Interviewer: The target is hydrogenase maturation factor HypA: MHEASIVTELLRIASDECSKNGYTKIDSIKVIVGRATGVMTDALLFAFNVLKEDTLAKEANLIIEEIPVRGVCKDCGKEFESNENYLIFECPSCGSFSVNIISGKELNITEMEVSQ

The starting nanobody is: EVQLVESGGGLVQPGRSLTLSCAASGFVSYNSAMGWYRQAPGKQRELVAAIASGSTDYADSVKGRFTISRDNAKNSIYLQMNSLRPEDTALYYCAKSDEIPFPPVSGVEYDYWGQGTQVTVSS

This is the structural model for those sequences.
Amino acid sequence: MHEASIVTELLRIASDECSKNGYTKIDSIKVIVGRATGVMTDALLFAFNVLKEDTLAKEANLIIEEIPVRGVCKDCGKEFESNENYLIFECPSCGSFSVNIISGKELNITEMEVSQ
Amino acid sequence: EVQLVESGGGLVQPGRSLTLSCAASGFVSYNSAMGWYRQAPGKQRELVAAIASGSTDYADSVKGRFTISRDNAKNSIYLQMNSLRPEDTALYYCAKSDEIPFPPVSGVEYDYWGQGTQVTVSS
Repeated sequence: MHEASIVTELLRIASDECSKNGYTKIDSIKVIVGRATGVMTDALLFAFNVLKEDTLAKEANLIIEEIPVRGVCKDCGKEFESNENYLIFECPSCGSFSVNIISGKELNITEMEVSQ
Repeated sequence: EVQLVESGGGLVQPGRSLTLSCAASGFVSYNSAMGWYRQAPGKQRELVAAIASGSTDYADSVKGRFTISRDNAKNSIYLQMNSLRPEDTALYYCAKSDEIPFPPVSGVEYDYWGQGTQVTVSS
């Protein structure tokens, strides 16, 4: 995952939402980031602070909330949770590779503060 | 408060087409996720199609047959359902999130749900 590319898309979408609602300045953006995305939050913040300079978000803070990985084994049916950044391909209880990731893939804006 | 109203359901023969519509009222978000879910009797509710920020996602079982679209001016989404099969029989729900995903359009929790429109595919 290329964090600079993610931030570029984040800034484009946030700016579009802000301007279409009649505002001209973004004061803050809150995002949730699932750990199964492999996104490094330090790198995301660094890219944001560099790339925001020529945007409506020039003075904005980016607030990141991380979401843990949760999965369910298709063979034994057990749910599991991990705070590890992605690499869960094997059920920790039975060793099956037949697992379904049910959360931890989030990349979403959950709040924005905007002004004129 | 956001309210969602589905329409366009009905009884159709296999192989025919239907278009579902969902109109949202209340706060308008141009990039937030909206989607169609369905629930057949005795089964769990499942995603059919989702749209946000110009990206779409489809369940494997409907790819190539169903198309989701969005008209921001009418604050509405649509589901064009072609080549309908008996297994598509379900109550179809419109859903909307306050969250704005940046691709992919997955991992979104939906905050608002419509009451559903019934689609029945039967000979």

Designer: The structures and binding effects are all computed, not measured, and may be mistaken.

Interviewer: The first round gives the binder valine in place of Ile100 and leucine in place of Phe102. That would impair recognition. True?

Designer: True, predicted recognition is far worse, so the starting design remains our template. In CDR3, Ile100 rests against target Glu17 and Ile109, while Phe102 nestles among target Ile6, Leu10, Val31 and Leu107 through Ile109. Both also form backbone hydrogen bonds with that target strand. The variant has no reliable placement, perhaps because smaller side chains underfill this largely hydrophobic surface.

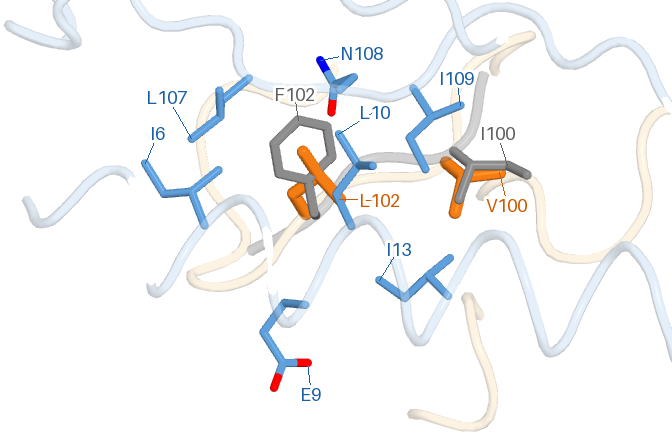
Binder valine in place of Ile100 and leucine in place of Phe102, old side chains gray and new orange, with target Leu10, Leu107 and Ile109 in blue. Dashes in these pictures mark polar contacts in a single prediction; the text goes by what most predictions agree on, which may be fewer bonds.

Interviewer: Does leucine in place of the binder's Asn31 lose or gain affinity relative to the template?

Designer: It loses a great deal of predicted affinity. Asn31, in CDR1, lies against Ile13 of the target helix and hydrogen bonds to Asp16 and Glu17 there. Leucine's side chain cannot donate hydrogen bonds, which may be why no convincing complex emerges.

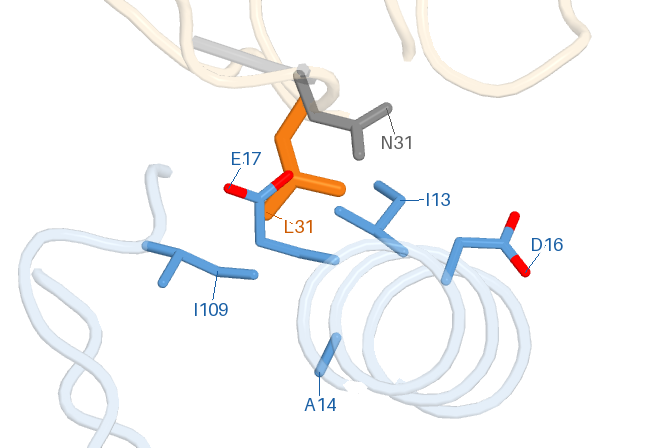
Binder leucine in place of Asn31, with target Ile13, Asp16 and Glu17.

Interviewer: Do aspartate in place of Asn31 and asparagine in place of Gly107 improve the binder's recognition?

Designer: No, predicted recognition worsens, and the binding position becomes uncertain. Aspartate would bring negative charge to target Asp16 and Glu17, a plausible penalty. Gly107, in CDR3, only grazes target Glu106 and Asn108, but its replacement could contribute too.

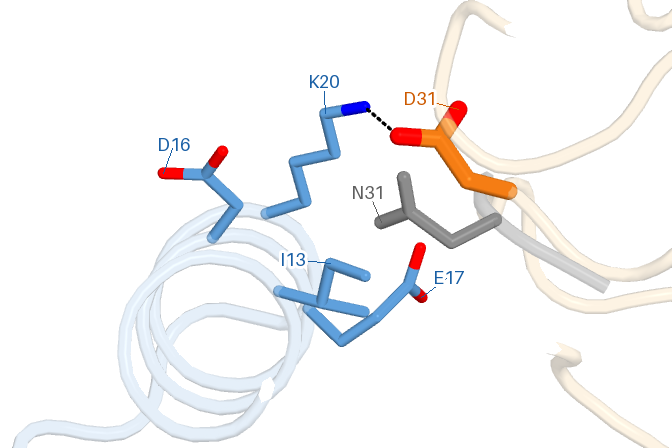
Binder aspartate in place of Asn31, with target Asp16, Glu17 and Lys20.

Interviewer: With aspartate in place of Pro103 and tryptophan in place of Ser106, is the binder stronger or weaker than the template?

Designer: Stronger, by prediction, and this becomes the template. In CDR3, Ser106 merely brushes target Lys105, whereas tryptophan spreads across target Ile102, Ser103, Lys105 and Glu106. Pro103 skims target Ile13 and Leu107, and aspartate keeps only the faint Leu107 contact. The broad indole ring looks the likelier contributor, though the replacements aren't separated.

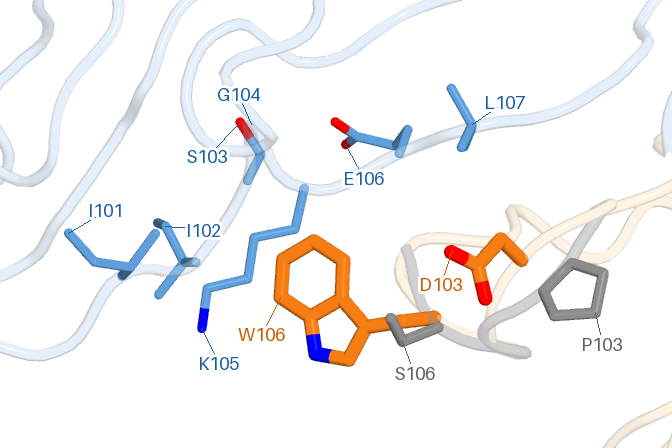
Binder aspartate in place of Pro103 and tryptophan in place of Ser106, with target Ile102 through Leu107.

Interviewer: How would glutamate in place of Asn31 and histidine in place of Phe102 change the binder's interaction?

Designer: They are expected to weaken it greatly, leaving no dependable pose. Glutamate would face the acidic target pair that Asn31 bonds to, and histidine would put a polar ring among Phe102's hydrophobic partners. Either could be responsible.

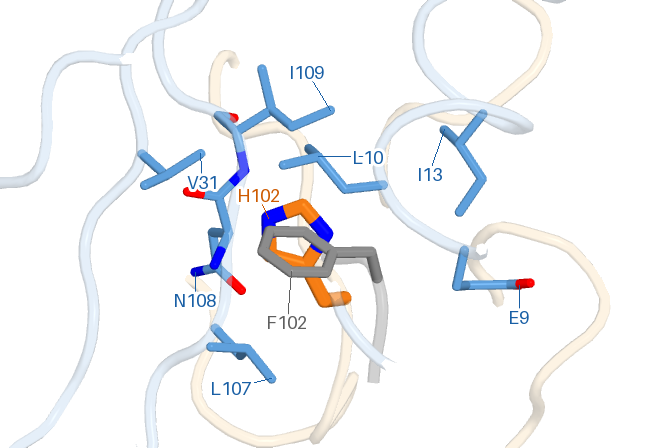
Binder histidine in place of Phe102, overlaid on the earlier pose, with target Leu10, Val31 and Leu107.

Interviewer: Suppose the binder has tryptophan in place of Phe102 and glutamine in place of Val108. What happens?

Designer: Modelled binding weakens sharply, and the arrangement is unresolved. Tryptophan may fit poorly where phenylalanine sits between the target's helix and strands. Val108, also in CDR3, has only marginal contact with target Asn108, but I can't rule out its replacement as the cause.

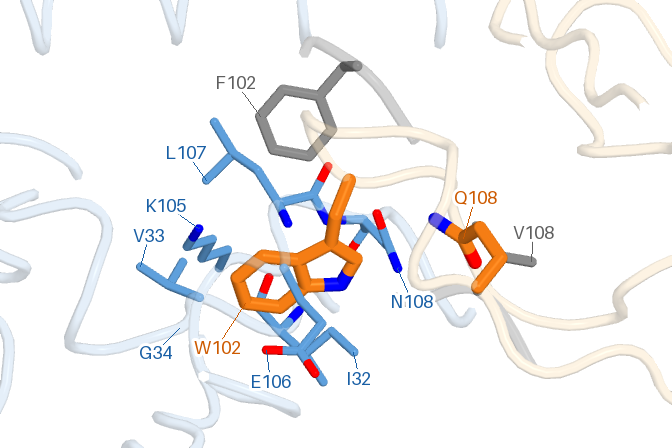
Binder tryptophan in place of Phe102 and glutamine in place of Val108, overlaid on the earlier pose, with target Ile32, Leu107 and Asn108.

Interviewer: Phenylalanine in place of Ile100 and tryptophan in place of Asp103 would impair the binder's recognition. True?

Designer: True, predicted recognition is impaired. Phenylalanine keeps isoleucine's contacts and adds target Ile13, while tryptophan, like aspartate, hardly reaches target Leu107. Elsewhere, binder Ser53 gains a hydrogen bond to target Arg12, and binder Ser29 loses one to target Glu17. That mixed exchange doesn't clearly explain the decline.

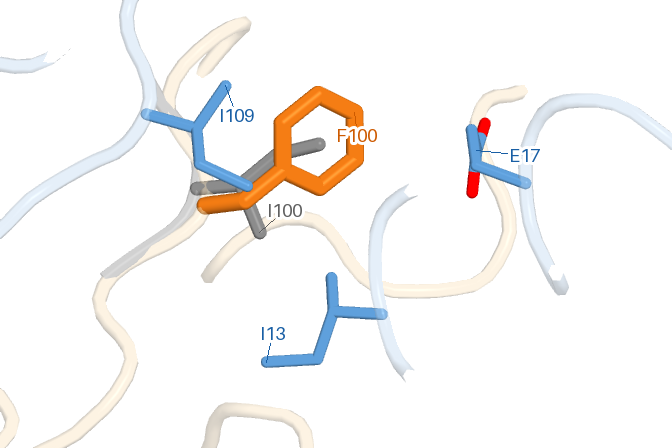
Binder phenylalanine in place of Ile100, with target Ile13, Glu17 and Ile109.

Interviewer: With just leucine in place of Ile100, does the binder lose or gain affinity?

Designer: It loses heavily in the prediction and cannot be placed with confidence. The two side chains share size and hydrophobicity, so shape probably matters. Isoleucine branches close to the backbone, which may help it pair with target Ile109 while still reaching target Glu17.

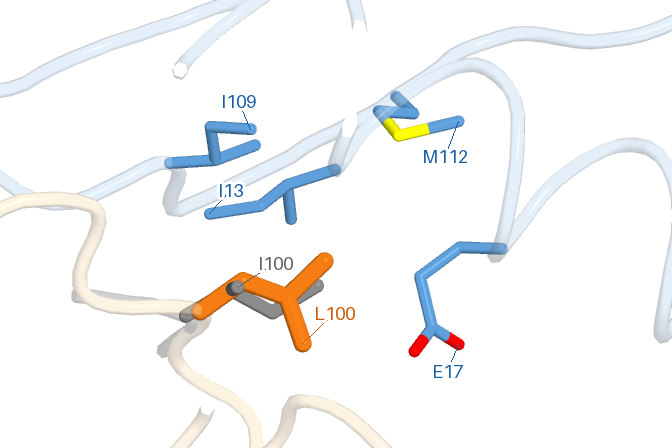
Binder leucine in place of Ile100, with target Glu17, Ile109 and Met112.

Interviewer: Do valine in place of Glu99 and aspartate in place of Trp106 give the binder better recognition?

Designer: No, computed recognition is much worse, with no settled pose. Glu99, in CDR3, hydrogen bonds to target Asn108 and leans on target Thr110. Valine's side chain cannot make that bond, and aspartate gives up Trp106's broad surface while bringing like charge near target Glu106. Both may hurt.

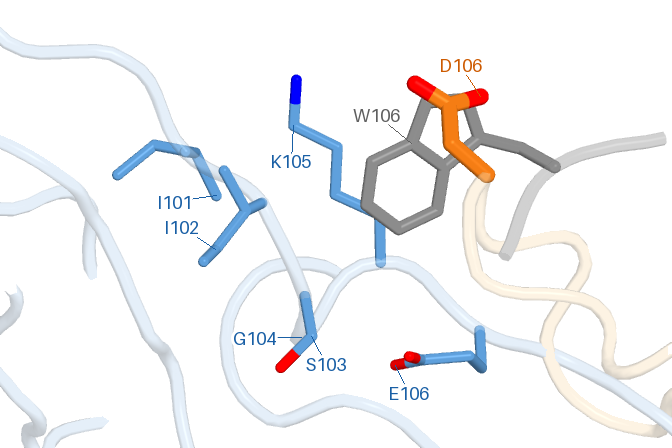
Binder aspartate in place of Trp106, overlaid on the earlier pose, with target Ile102, Lys105 and Glu106.

Interviewer: Which describes isoleucine in place of Phe27 with glutamine in place of Val108: a stronger binder or a weaker one?

Designer: A far weaker one is predicted, without a trustworthy placement. The contacts don't explain it: binder Phe27, in CDR1, has no consistent target partner, and binder Val108 scarcely meets target Asn108. They might instead support the binder's own loops.

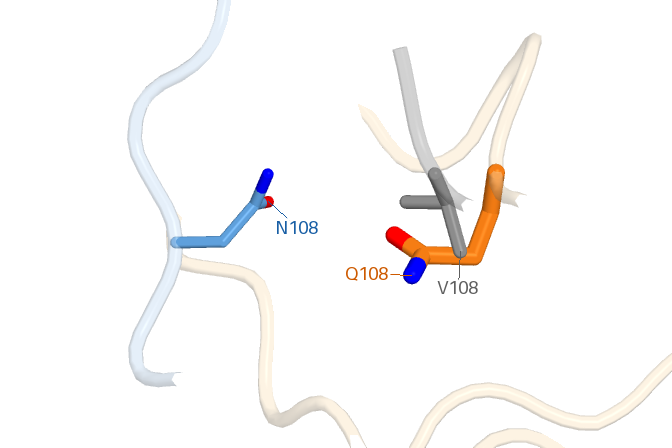
Binder glutamine in place of Val108, with target Asn108.

Interviewer: How would tryptophan in place of Glu99 and threonine in place of Gly107 alter the binder's interaction?

Designer: They would weaken it severely, by prediction, and no clear pose remains. Tryptophan may disrupt Glu99's hydrogen bond to target Asn108, while threonine could restrict a loop that glycine leaves flexible. Their shares are unknown.

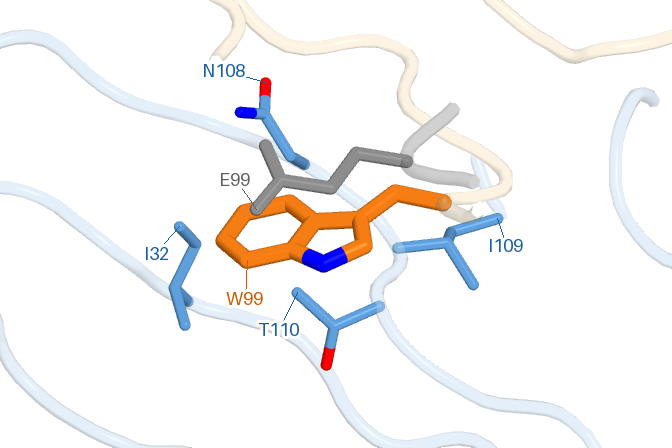
Binder tryptophan in place of Glu99, overlaid on the earlier pose, with target Ile32, Asn108 and Thr110.

Interviewer: Suppose the binder takes lysine in place of Ile100 and isoleucine in place of Asp103. What follows?

Designer: Binding is expected to fall steeply, and the geometry is uncertain. Lysine puts a flexible, charged chain where Ile100 fits against target Ile109. Asp103 has little contact to lose, so I suspect the lysine, though it isn't tried alone.

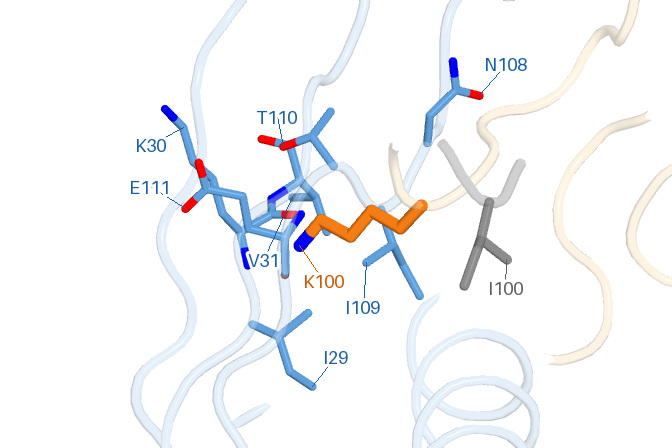
Binder lysine in place of Ile100, overlaid on the earlier pose, with target Val31, Ile109 and Thr110.

Interviewer: Histidine in place of Tyr30 and arginine in place of Ser53 would impair the binder's recognition. True?

Designer: Not true; predicted recognition stays about steady, and the template is unchanged. In CDR1, histidine keeps tyrosine's backbone bond to target Glu17 and contact with target Lys20, but loses target Asn21. In CDR2, arginine presses on target Ile13, which serine only grazes, and forms a salt bridge with target Glu9. Repulsion from target Arg12 and rearranged CDR3 packing may offset those gains.

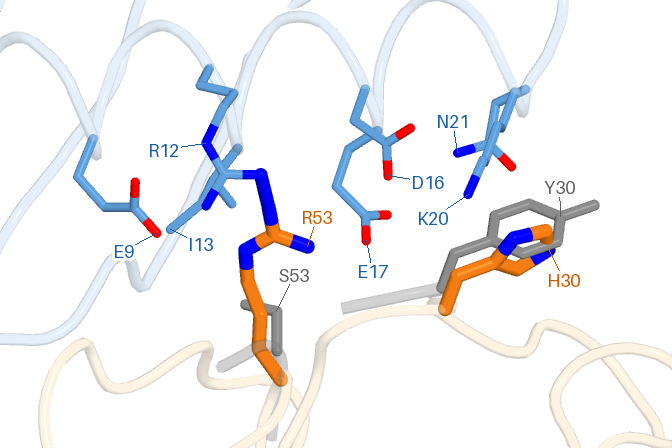
Binder histidine in place of Tyr30 and arginine in place of Ser53, with target Glu9, Arg12, Glu17 and Lys20.

Interviewer: Does lysine in place of the binder's Ser29 lose or gain affinity?

Designer: It loses by a wide predicted margin, with no reliable complex. Ser29, in CDR1, hydrogen bonds to target Glu17. Lysine offers an attractive charge but perhaps cannot present it in a useful geometry; the contacts leave the cause open.

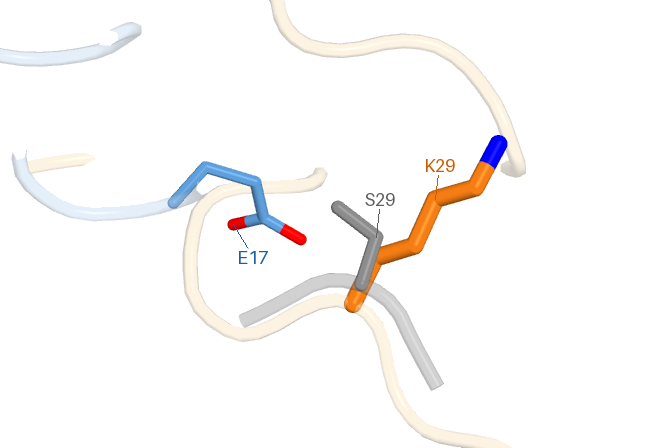
Binder lysine in place of Ser29, with target Glu17.

Interviewer: Do histidine in place of Ser55 and glycine in place of Val105 improve the binder's recognition?

Designer: Yes, predicted recognition improves, and both enter the template. In CDR2, Ser55 has no lasting contact, whereas histidine reaches target Glu9 with a hydrogen bond. Neither valine nor glycine at 105 engages the target steadily, but CDR3 contacts shift: binder Gly107 gains a backbone bond to target Asn108, while binder Ile100 and Phe102 change some packing partners. Either replacement could be helping.

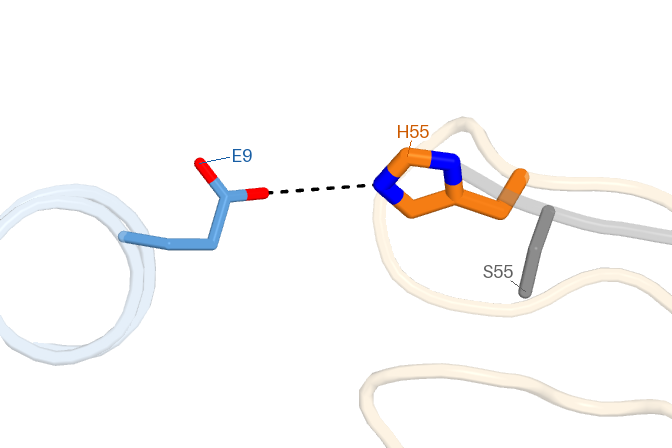
Binder histidine in place of Ser55, with target Glu9.

Interviewer: Is the binder stronger or weaker with tyrosine in place of Ser29?

Designer: Stronger in the prediction, making it the new template. Serine's hydrogen bond to target Glu17 gives way to packing against that residue, and tyrosine bonds to the backbone of target Met112. Bridging helix and strand plausibly explains the gain. Binder Ile100 and Phe102 also regain target Ile109 and Val31 respectively, though other contacts go, including binder Trp106's with target Ile102.

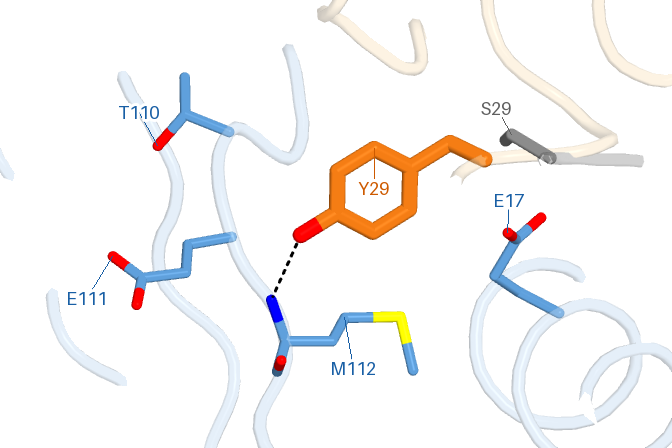
Binder tyrosine in place of Ser29, with target Glu17 and Met112.

Interviewer: How would glutamate in place of the binder's Gly107 change the interaction?

Designer: Little change is predicted, so the template keeps glycine. Both residues bond to target Asn108 through their backbone, which may explain the tolerance. Binder Tyr30 adds a hydrogen bond to the backbone of target Lys20, without evident benefit.

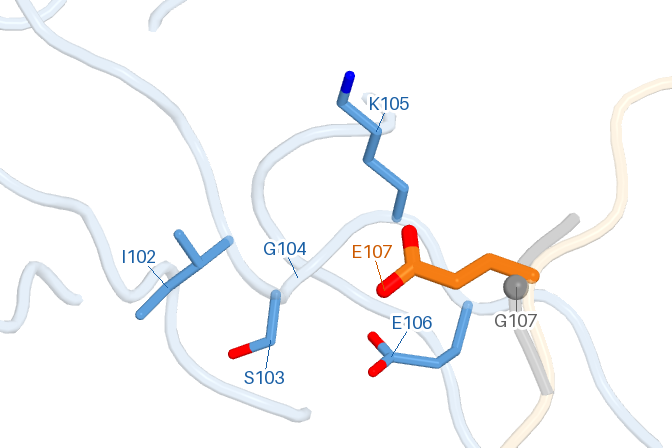
Binder glutamate in place of Gly107, with target Ile102 through Glu106.

Interviewer: Suppose the binder gets only valine in place of Ile100. What happens to binding?

Designer: It is predicted to weaken greatly, so isoleucine stays. Valine preserves the backbone pairing and packing with target Ile109 but no longer reaches target Glu17. Branching alone seems insufficient; isoleucine's extra carbon may be needed to span strand and helix.

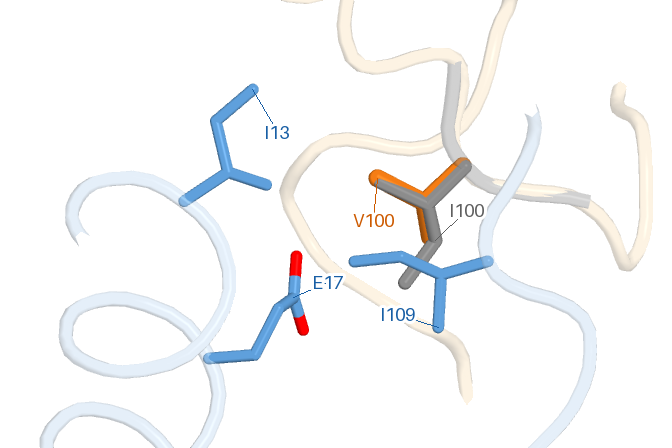
Binder valine in place of Ile100, with target Ile13, Glu17 and Ile109.

Interviewer: Which design comes out best overall?

Designer: The current template: EVQLVESGGGLVQPGRSLTLSCAASGFVYYNSAMGWYRQAPGKQRELVAAIASGHTDYADSVKGRFTISRDNAKNSIYLQMNSLRPEDTALYYCAKSDEIPFDPGWGVEYDYWGQGTQVTVSS

It carries Tyr29, His55, Asp103, Gly105 and Trp106 as replacements. It is predicted to bind far better than the start, with moderate confidence in the modelled interface.

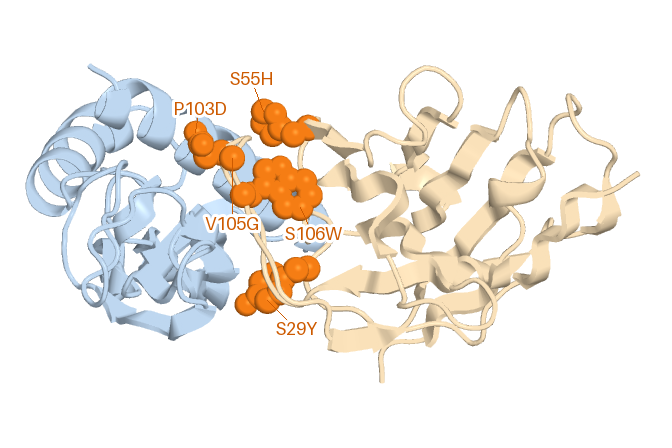
The whole final complex, target pale blue and binder pale orange, with side chains that differ from the start as orange spheres.

Interviewer: What does this target want from a binder?

Designer: The predictions favor a CDR3 that pairs its backbone with target Leu107 and Ile109, using isoleucine at binder position 100 and phenylalanine at 102 for closely fitted hydrophobic packing, with Glu99 bonding to target Asn108. Along the target helix, they favor hydrogen bond donors facing the acids: binder Asn31 toward target Asp16 and Glu17, and binder His55, introduced together with Gly105, toward target Glu9. Binder Tyr29 links helix and strand. Binder Asp103 and Trp106 are favored as a pair, though tryptophan is not among the final design's main contacts.

They disfavor leucine or an acid at binder position 31, lysine at 29, and even conservative replacements at 100. Variants altering binder Glu99, Phe102 or Val108 also fare badly, always alongside another replacement, so those residues are safest kept.